Designing a minibinder against a bacterial 3-hydroxyacyl-[acyl-carrier-protein] dehydratase

A glycine, with no side chain to offer, sits among bulky hydrophobic neighbours on a strand of this bacterial 3-hydroxyacyl-[acyl-carrier-protein] dehydratase. Our 75-residue minibinder lays its second strand alongside that one, while its second helix covers the adjoining surface. Every structure and outcome here comes from computation, and nothing has been measured.

Target sequence: MKLSFEDIKKIIPQRFPFIMIDKIIDIEPGKSATAIKNISGNDIFFLGHFPDKAVMPGAAIIEAMAQASIVLFATAKGDGNGKPQIYLFGSVKARFHHPVFPGDQLIIKVENVKSLPNGAYVSGEAFVDEKKVSEAELVFSVQNE

Starting binder: DELEELKRRVREAAPEASSDSVSVSAEVSATEDSVDVTIRFPWSDGDSESSRAAQFTIMLNIFGLAEEFLYELQQ

Predicted structure:
């Protein structure tokens, strides 16, 4: 199953300049999703990161994983029956291997590892040119207000 | 050494919570070719003043330190 950028905007509330995924290229409802973000030298998160060298912030990579995860949760049949949900991090464990630069295409893969009473445990990976640039274990909590 | 300095800077970058709640915590470790960072965002009984924007700013600061370290290590 594939989702366009416009489809994603119907699911997640983030907008320019905080929307961090361009499309979904594969999704197994409730289990996993693969997203794409194309990295432009014009992306706002390069402002100040870093003055001598443009590197995509790890925070932006983790945020891309979060947004892909929210899309994944929304496509699951057991995920709140379409109720509006606000997800926050309870914890983030991230490992960084390689920098991501303008001109790269970032492939984000997330897997729902475990559902929690008020959240979820997700495993995420990020790739450029089939090389893993970072990986993370994300614990989400769901806000009801 | 340089890793111990990174650990110190990461601890200092974690913001303090109010006196009645658990603060954000952050830990870092490194190998020859990667840096691991764990951030825990405290959660009190369903009430939170934190937001995704606040969490993003915290991650930007802390992961930024780790990313600078990794870049220098790879030089």
């Amino acid at each position: 199953m594939k989702l366009s950028f416009e489809d994603i905007k119907k699911i997640i509330p983030q907008r320019f300049p905080f929307i961090m995924i361009d499309k979904i290229i594969d999704i197994e409802p409730g289990k996993s999703a693969t997203a794409i973000k194309n990295i432009s030298g014009n992306d706002i998160f390069f402002l100040g990161h870093f003055p001598d060298k443009a590197v995509m912030p790890g925070a932006a990579i983790i945020e891309a994983m979060a947004q892909a995860s929210i899309v994944l949760f929304a496509t699951a049949k057991g995920d709140g029956n379409g109720k509006p949900q606000i997800y926050l991090f309870g914890s983030v464990k991230a490992r960084f291997h390689h920098p991501v630069f303008p001109g790269d295409q970032l492939i984000i893969k997330v897997e729902n590892v475990k559902s929690l009473p008020n959240g979820a445990y997700v495993s995420g990976e990020a790739f450029v040119d089939e090389k893993k640039v970072s990986e993370a274990e994300l614990v989400f909590s769901v806000q009801n207000e | 050494d340089e890793l111990e300095e990174l650990k110190r800077r990461v601890r200092e970058a974690a913001p303090e919570a109010s006196s009645d709640s658990v603060s954000v915590s952050a830990e870092v470790s490194a190998t020859e070719d990667s840096v691991d960072v764990t951030i825990r965002f405290p959660w009190s009984d369903g009430d939170s003043e934190s937001s995704r924007a606040a969490q993003f700013t915290i991650m930007l600061n802390i992961f930024g330190l780790a990313e600078e370290f990794l870049y220098e290590l790879q030089q």

Each trial makes replacements in the binder and is compared with the baseline, the best design up to that point.

1. What does p.Gln55Ala do? On the binder's helix, Gln55 rests against target Leu88 and Phe89 and hydrogen-bonds to the Phe89 backbone. Predicted binding is reduced. Alanine only grazes Phe89, and although binder Trp43 picks up a hydrogen bond to that backbone, it apparently cannot make up for a side chain that both packs and bonds.

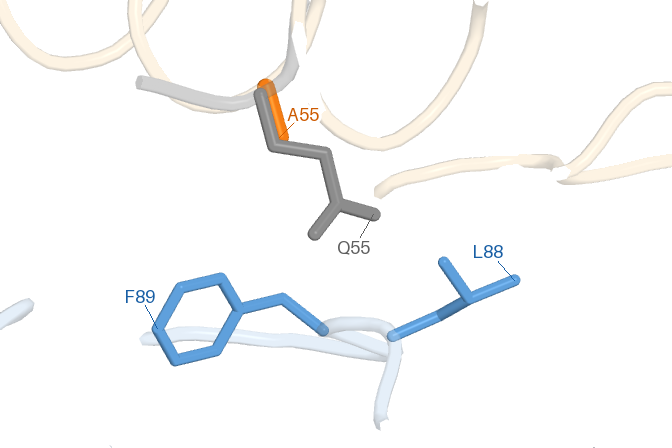
The p.Gln55Ala replacement beside Leu88 and Phe89, with the old side chain gray, the new one orange and target residues blue. In every panel, a dashed line is a polar contact in that particular model; some don't hold up in repeat predictions, and the text doesn't count them.

2. How does p.Phe41Asn fare? Phe41, in the loop after the binder's strand, packs against target Phe89 and Gly90 and shares a backbone hydrogen bond with Gly90. The variant scores below the baseline. Asparagine keeps the backbone bond but loses the packing, probably because a short polar amide is a poor partner for an aromatic ring.

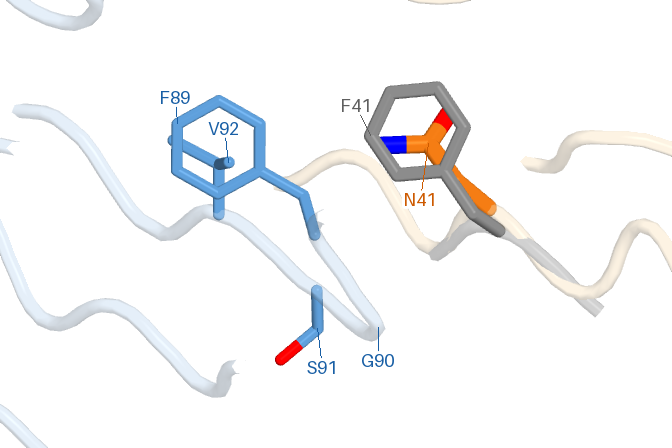
The p.Phe41Asn replacement with target Phe89, Gly90, Ser91 and Val92.

3. What follows from p.Val37Ile + p.Arg40Ala, both on the binder's strand? Val37 pairs through its backbone with target Ala94, while Arg40 merely brushes Gly90 and Ser91. Predicted affinity is far lower. The new residues make the same contacts as the old, so the contacts do not explain the drop, and neither replacement can be singled out.

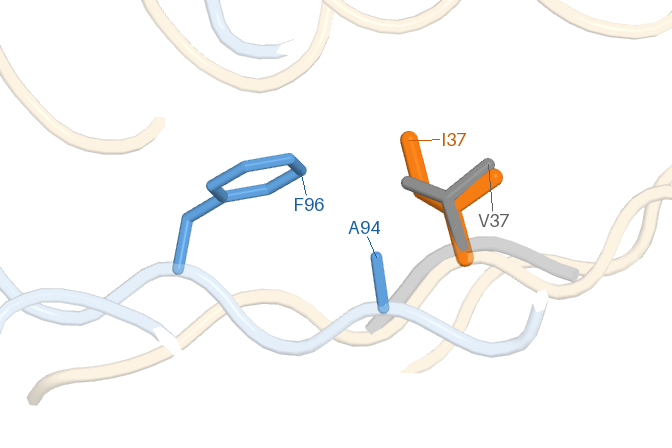
The p.Val37Ile replacement near target Ala94 and Phe96.

4. Where does p.Met59Ile + p.Leu60Ile take the design? From the binder's helix, Met59 reaches target Ala59, Ile62 and Phe89, and Leu60 covers target Pro57 and Ala59. The pair is inferior by the score. Binder Ile59 no longer reaches Ile62, and binder Ile60 keeps only a faint touch on Ala59. Binder Arg52 also loses its bond to the target Tyr87 backbone, and binder Phe56 leaves Ala59. Isoleucine branches close to the backbone, which may cost both reach and helix stability, though the two effects on binding come bundled.

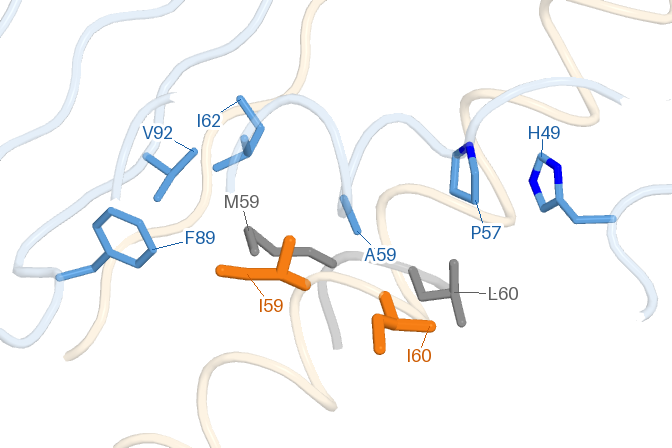
The p.Met59Ile + p.Leu60Ile replacements among target His49, Pro57, Ala59, Ile62, Phe89 and Val92.

5. What happens with p.Glu67Gln? Glu67, on the binder's helix, lies against target Pro57 and hydrogen-bonds to the Gly58 backbone. Predicted binding is improved, and this becomes the baseline. Glutamine keeps both contacts and adds a bond to the target Met56 backbone. The likely reason is that an amide can donate as well as accept hydrogen bonds, and carries no charge to bury. Binder Phe63 also settles onto Gly58, but it does so in the last three trials too, so that alone is an unlikely explanation.

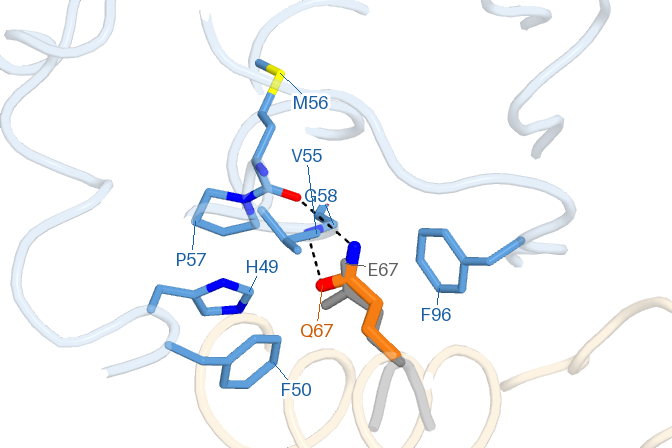
The p.Glu67Gln replacement with target residues including Met56, Pro57, Gly58 and Phe96.

6. What is the effect of p.Ser48Leu? Ser48, on the binder's helix, has no consistent contact with the target. Predicted affinity stays about level, and the baseline stands. Leucine does reach target Ile86 and Gln143, but this packing may be too peripheral to matter. A new contact is not automatically a gain.

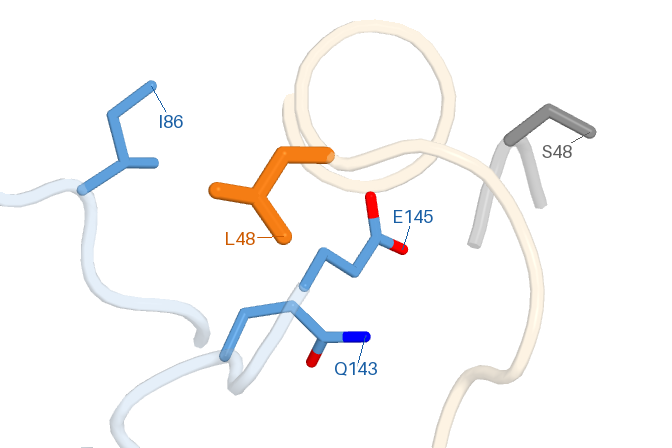
The p.Ser48Leu replacement near target Ile86, Gln143 and Glu145, with the old binder laid onto the new pose.

7. What comes of p.Arg52Met + p.Phe63Gln, both on the binder's helix? Arg52 forms a salt bridge with target Glu63, bonds to the Tyr87 backbone and leans on Leu88. Binder Phe63 nestles among target Gly58, Ala59, Ile62, Val92, Ala94 and Phe96. This design scores far below the baseline. Methionine retains only Leu88, while glutamine bonds to the Ala59 backbone but loses Ile62, Val92 and Ala94. A polar group in a hydrophobic hollow is a plausible cause, although this trial cannot separate it from the lost salt bridge.

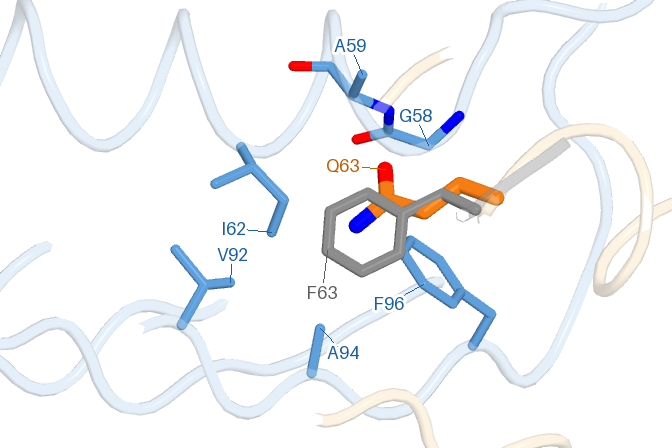
The p.Phe63Gln replacement amid target Gly58, Ala59, Ile62, Val92, Ala94 and Phe96.

8. How does the interface respond to p.Val35Arg + p.Phe41Tyr? Val35, on the binder's strand, pairs with the target Phe96 backbone, and binder Phe41 sits on Phe89 and Gly90. Predicted binding is sharply reduced. Tyrosine preserves the phenylalanine's contacts, whereas arginine loses the backbone pairing and only skims target Ala94 and Arg95. Binder Ser34 and Gln74 let go of His97, and binder Asp36 shifts its packing from Arg95 to Lys93. That pattern suggests the arginine pries this end loose, though tyrosine's extra hydroxyl is not cleared.

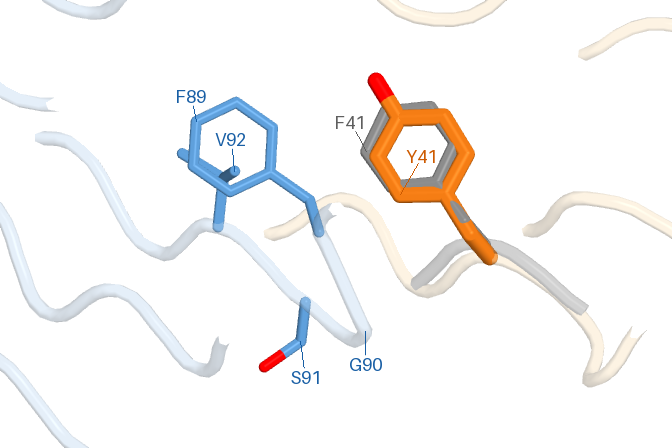
The p.Phe41Tyr replacement with target Phe89, Gly90, Ser91 and Val92.

9. What about p.Ser34Ala + p.Asp36Glu? Binder Ser34, in a loop, touches target Arg95 and His97, and Asp36, on the strand, packs against Arg95 and forms a salt bridge with it. Predicted binding is essentially unchanged, so neither replacement is kept. Alanine holds the serine's contacts, and the longer glutamate keeps the bridge while extending to target Lys93. Binder Gln67 also meets Phe96. Either these additions are worth little, or the two replacements offset each other.

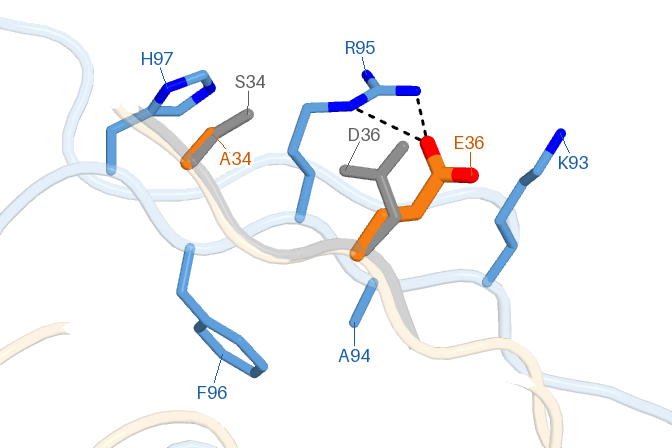
The p.Ser34Ala + p.Asp36Glu replacements along target Lys93 to His97.

10. What does p.Phe56Met + p.Leu70Thr bring? On the binder's helix, Phe56 contacts target Ala59, and Leu70 covers Phe96 and His97. Predicted affinity is lower. Methionine keeps Ala59 and adds target Glu63, but threonine hardly reaches either of leucine's partners. Binder Asp36 gains a salt bridge with Lys93, yet binder Val35 loses its pairing with Phe96, Ser34 leaves His97 and Tyr71 leaves Lys53. The smaller threonine may leave this end unsupported, though it is not tested alone.

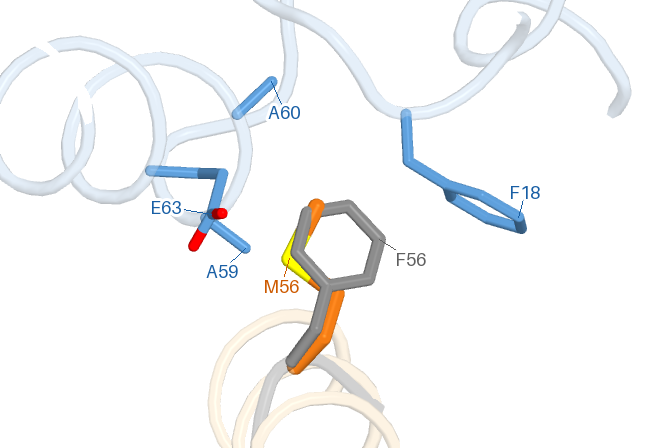
The p.Phe56Met replacement near target Phe18, Ala59, Ala60 and Glu63.

11. How does p.Phe41Val compare? Once more, the ring being replaced lies on target Phe89 and Gly90, just past the binder's strand. The variant is greatly inferior by the score. Like asparagine, valine keeps only the backbone bond to Gly90. Being hydrophobic is apparently not enough when the side chain is too short to reach Phe89.

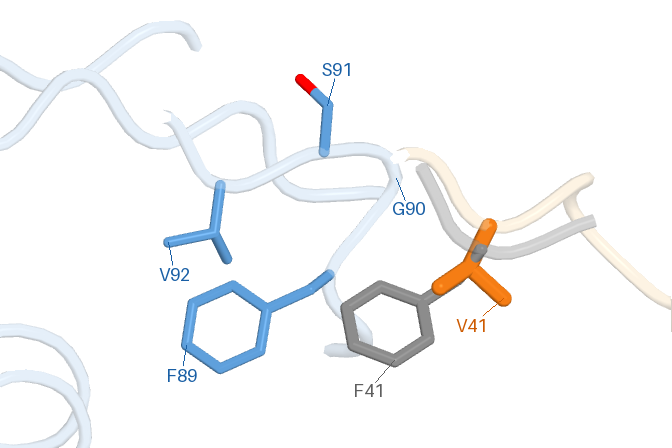
The p.Phe41Val replacement with target Phe89, Gly90, Ser91 and Val92.

12. What changes with p.Arg40Gln? Arg40, on the binder's strand, has only glancing contact with target Gly90 and Ser91. The design scores about even with the baseline, which stays. Glutamine touches the same residues just as lightly, so the charge seems dispensable. This hints at Ile37 as the trouble in trial 3, but alanine at position 40 could behave differently from glutamine.

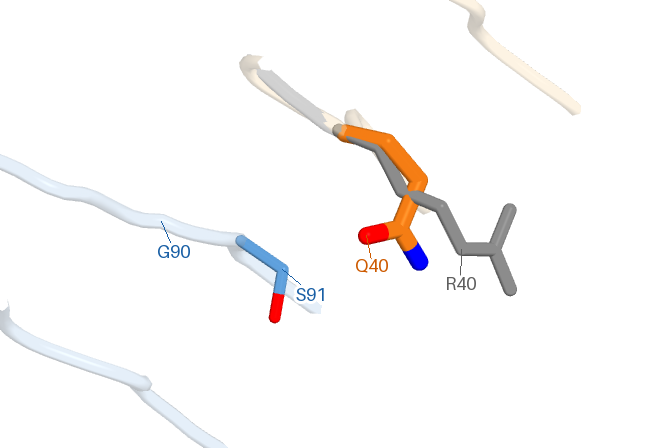
The p.Arg40Gln replacement beside target Gly90 and Ser91.

13. What is the result of p.Arg52Ala? From the binder's helix, Arg52 engages target Glu63 by a salt bridge, Tyr87 by a backbone hydrogen bond and Leu88 by packing. Predicted affinity hardly moves, and the baseline is retained. Alanine gives up everything but a slight touch on Leu88. Perhaps the arginine's bonds only repay the cost of shedding water and fixing a flexible chain. By inference, p.Phe63Gln is the likelier source of the drop in trial 7.

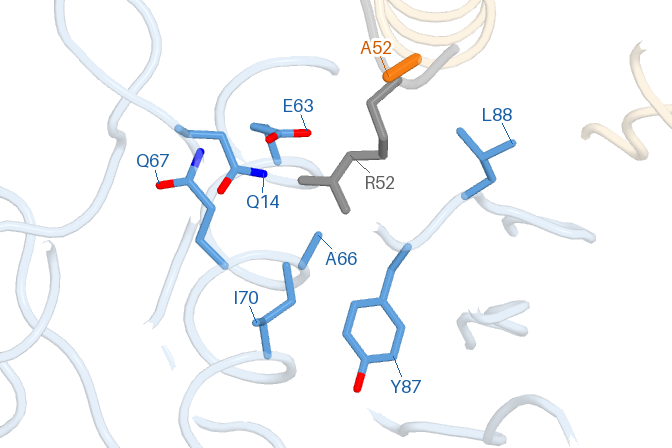
The p.Arg52Ala replacement with target residues including Glu63, Tyr87 and Leu88.

14. And p.Phe41Met? The binder's loop phenylalanine again starts out against target Phe89 and Gly90. Predicted binding is practically unchanged, and phenylalanine stays. Methionine keeps the Gly90 backbone bond and still packs on Phe89, while binder Trp43 gains contact with Leu88. Set beside asparagine and valine, this suggests that the position needs hydrophobic reach more than an aromatic ring.

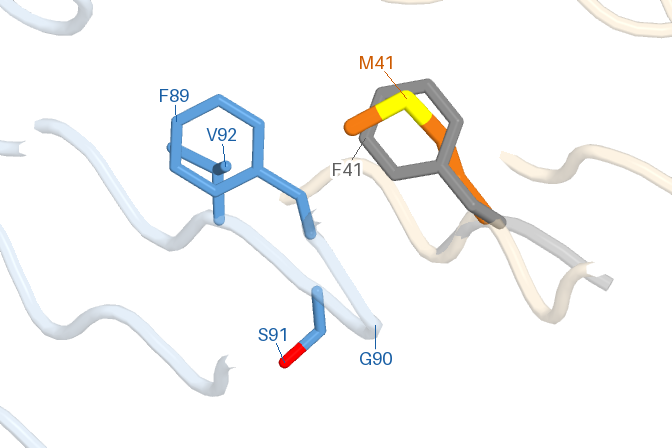
The p.Phe41Met replacement with target Phe89, Gly90, Ser91 and Val92.

15. What do we get from p.Asp36Glu + p.Ser51Val? Asp36, on the binder's strand, is salt-bridged to target Arg95, and Ser51, on its helix, scarcely meets Leu88. The pair is superior by the score and becomes the baseline. Glutamate again spans Lys93 and Arg95, and valine packs against Leu88. Binder Arg52 gains Phe89, and binder Gln67 gains Phe96. Since glutamate brings no net gain in trial 9, valine's hydrophobic contact is the likelier contributor, but neither replacement is tried alone.

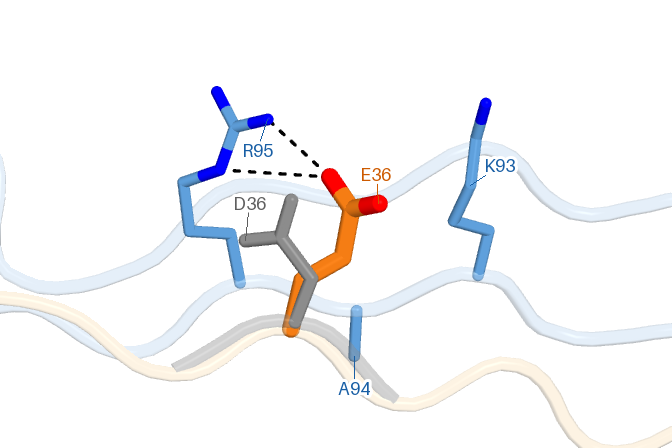
The p.Asp36Glu replacement beside target Lys93, Ala94 and Arg95.

16. How does p.Leu70Phe turn out? Leu70, late in the binder's helix, lies across target Phe96 and His97. The variant scores below the baseline. Phenylalanine keeps His97 but loses Phe96. Binder Asp33 gains a hydrogen bond to His97, binder Tyr71 moves from Lys53 to His98, and binder Glu36 stops packing on Arg95. The rigid ring probably fits this space poorly. As with threonine, a weaker contact with Phe96 accompanies the decline.

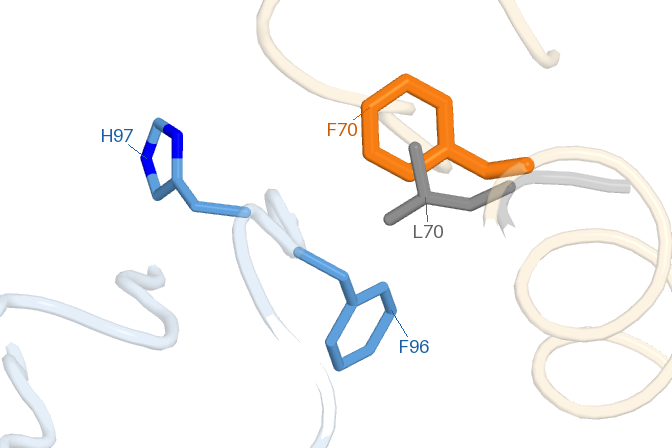
The p.Leu70Phe replacement next to target Phe96 and His97.

17. What does p.Ile39Arg + p.Arg40Ile do on the binder's strand? Ile39 pairs with the target Val92 backbone, and Arg40 lightly touches Gly90 and Ser91. Predicted affinity is much lower. Those contacts survive, but binder Val35 stops packing on Phe96 and binder Phe56 leaves target Glu63. Such small changes hardly account for the drop. Strand side chains alternate sides, so Arg39 may push a charge into the hydrophobic face shared with Val37 and Phe41, although Ile40 could also contribute.

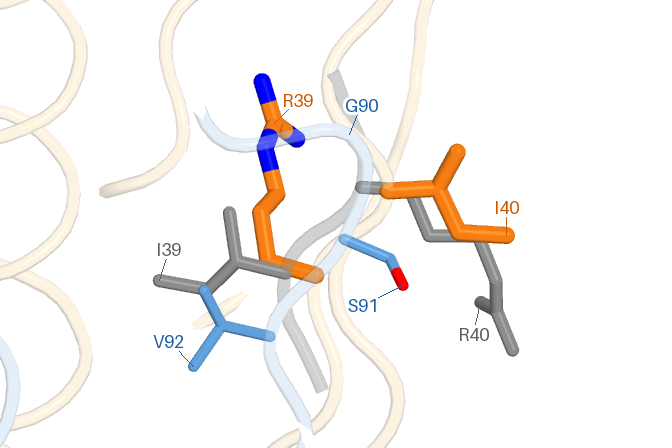
The p.Ile39Arg + p.Arg40Ile replacements opposite target Gly90, Ser91 and Val92.

The best design overall is that of trial 15, carrying p.Asp36Glu + p.Ser51Val + p.Glu67Gln. It scores far above the start, and its interface is predicted with confidence.

Final binder: DELEELKRRVREAAPEASSDSVSVSAEVSATEDSVEVTIRFPWSDGDSESVRAAQFTIMLNIFGLAQEFLYELQQ

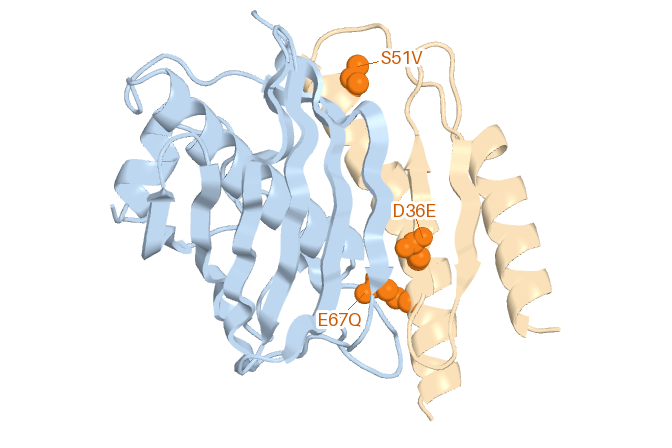
The whole final complex, with the target pale blue, the binder pale orange and the side chains that differ from the start as orange spheres.

So what does this target want? The predictions favor a strand whose backbone, at binder positions 35, 37, 39 and 41, pairs with target Phe96, Ala94, Val92 and Gly90. They favor keeping Val35, Val37 and Ile39, and a long hydrophobic residue, phenylalanine or methionine, at 41 to reach target Phe89. An acid at 36 complements target Arg95.

On the binder's helix, they favor Phe63 in the hydrophobic hollow, flanked by Met59 and Leu60, with Leu70 against target Phe96 and probably Val51 against target Leu88. Glutamines at 55 and 67 suit the target's exposed backbone groups. Binder positions 40, 48 and 52 tolerate some change, even where that removes a salt bridge.

The predictions disfavor short side chains at binder positions 41 and 55, and phenylalanine at 70. On the less certain evidence of paired replacements, they also argue against arginine at 35 or 39, isoleucine at 37, 59 or 60, threonine at 70, and a polar residue at 63.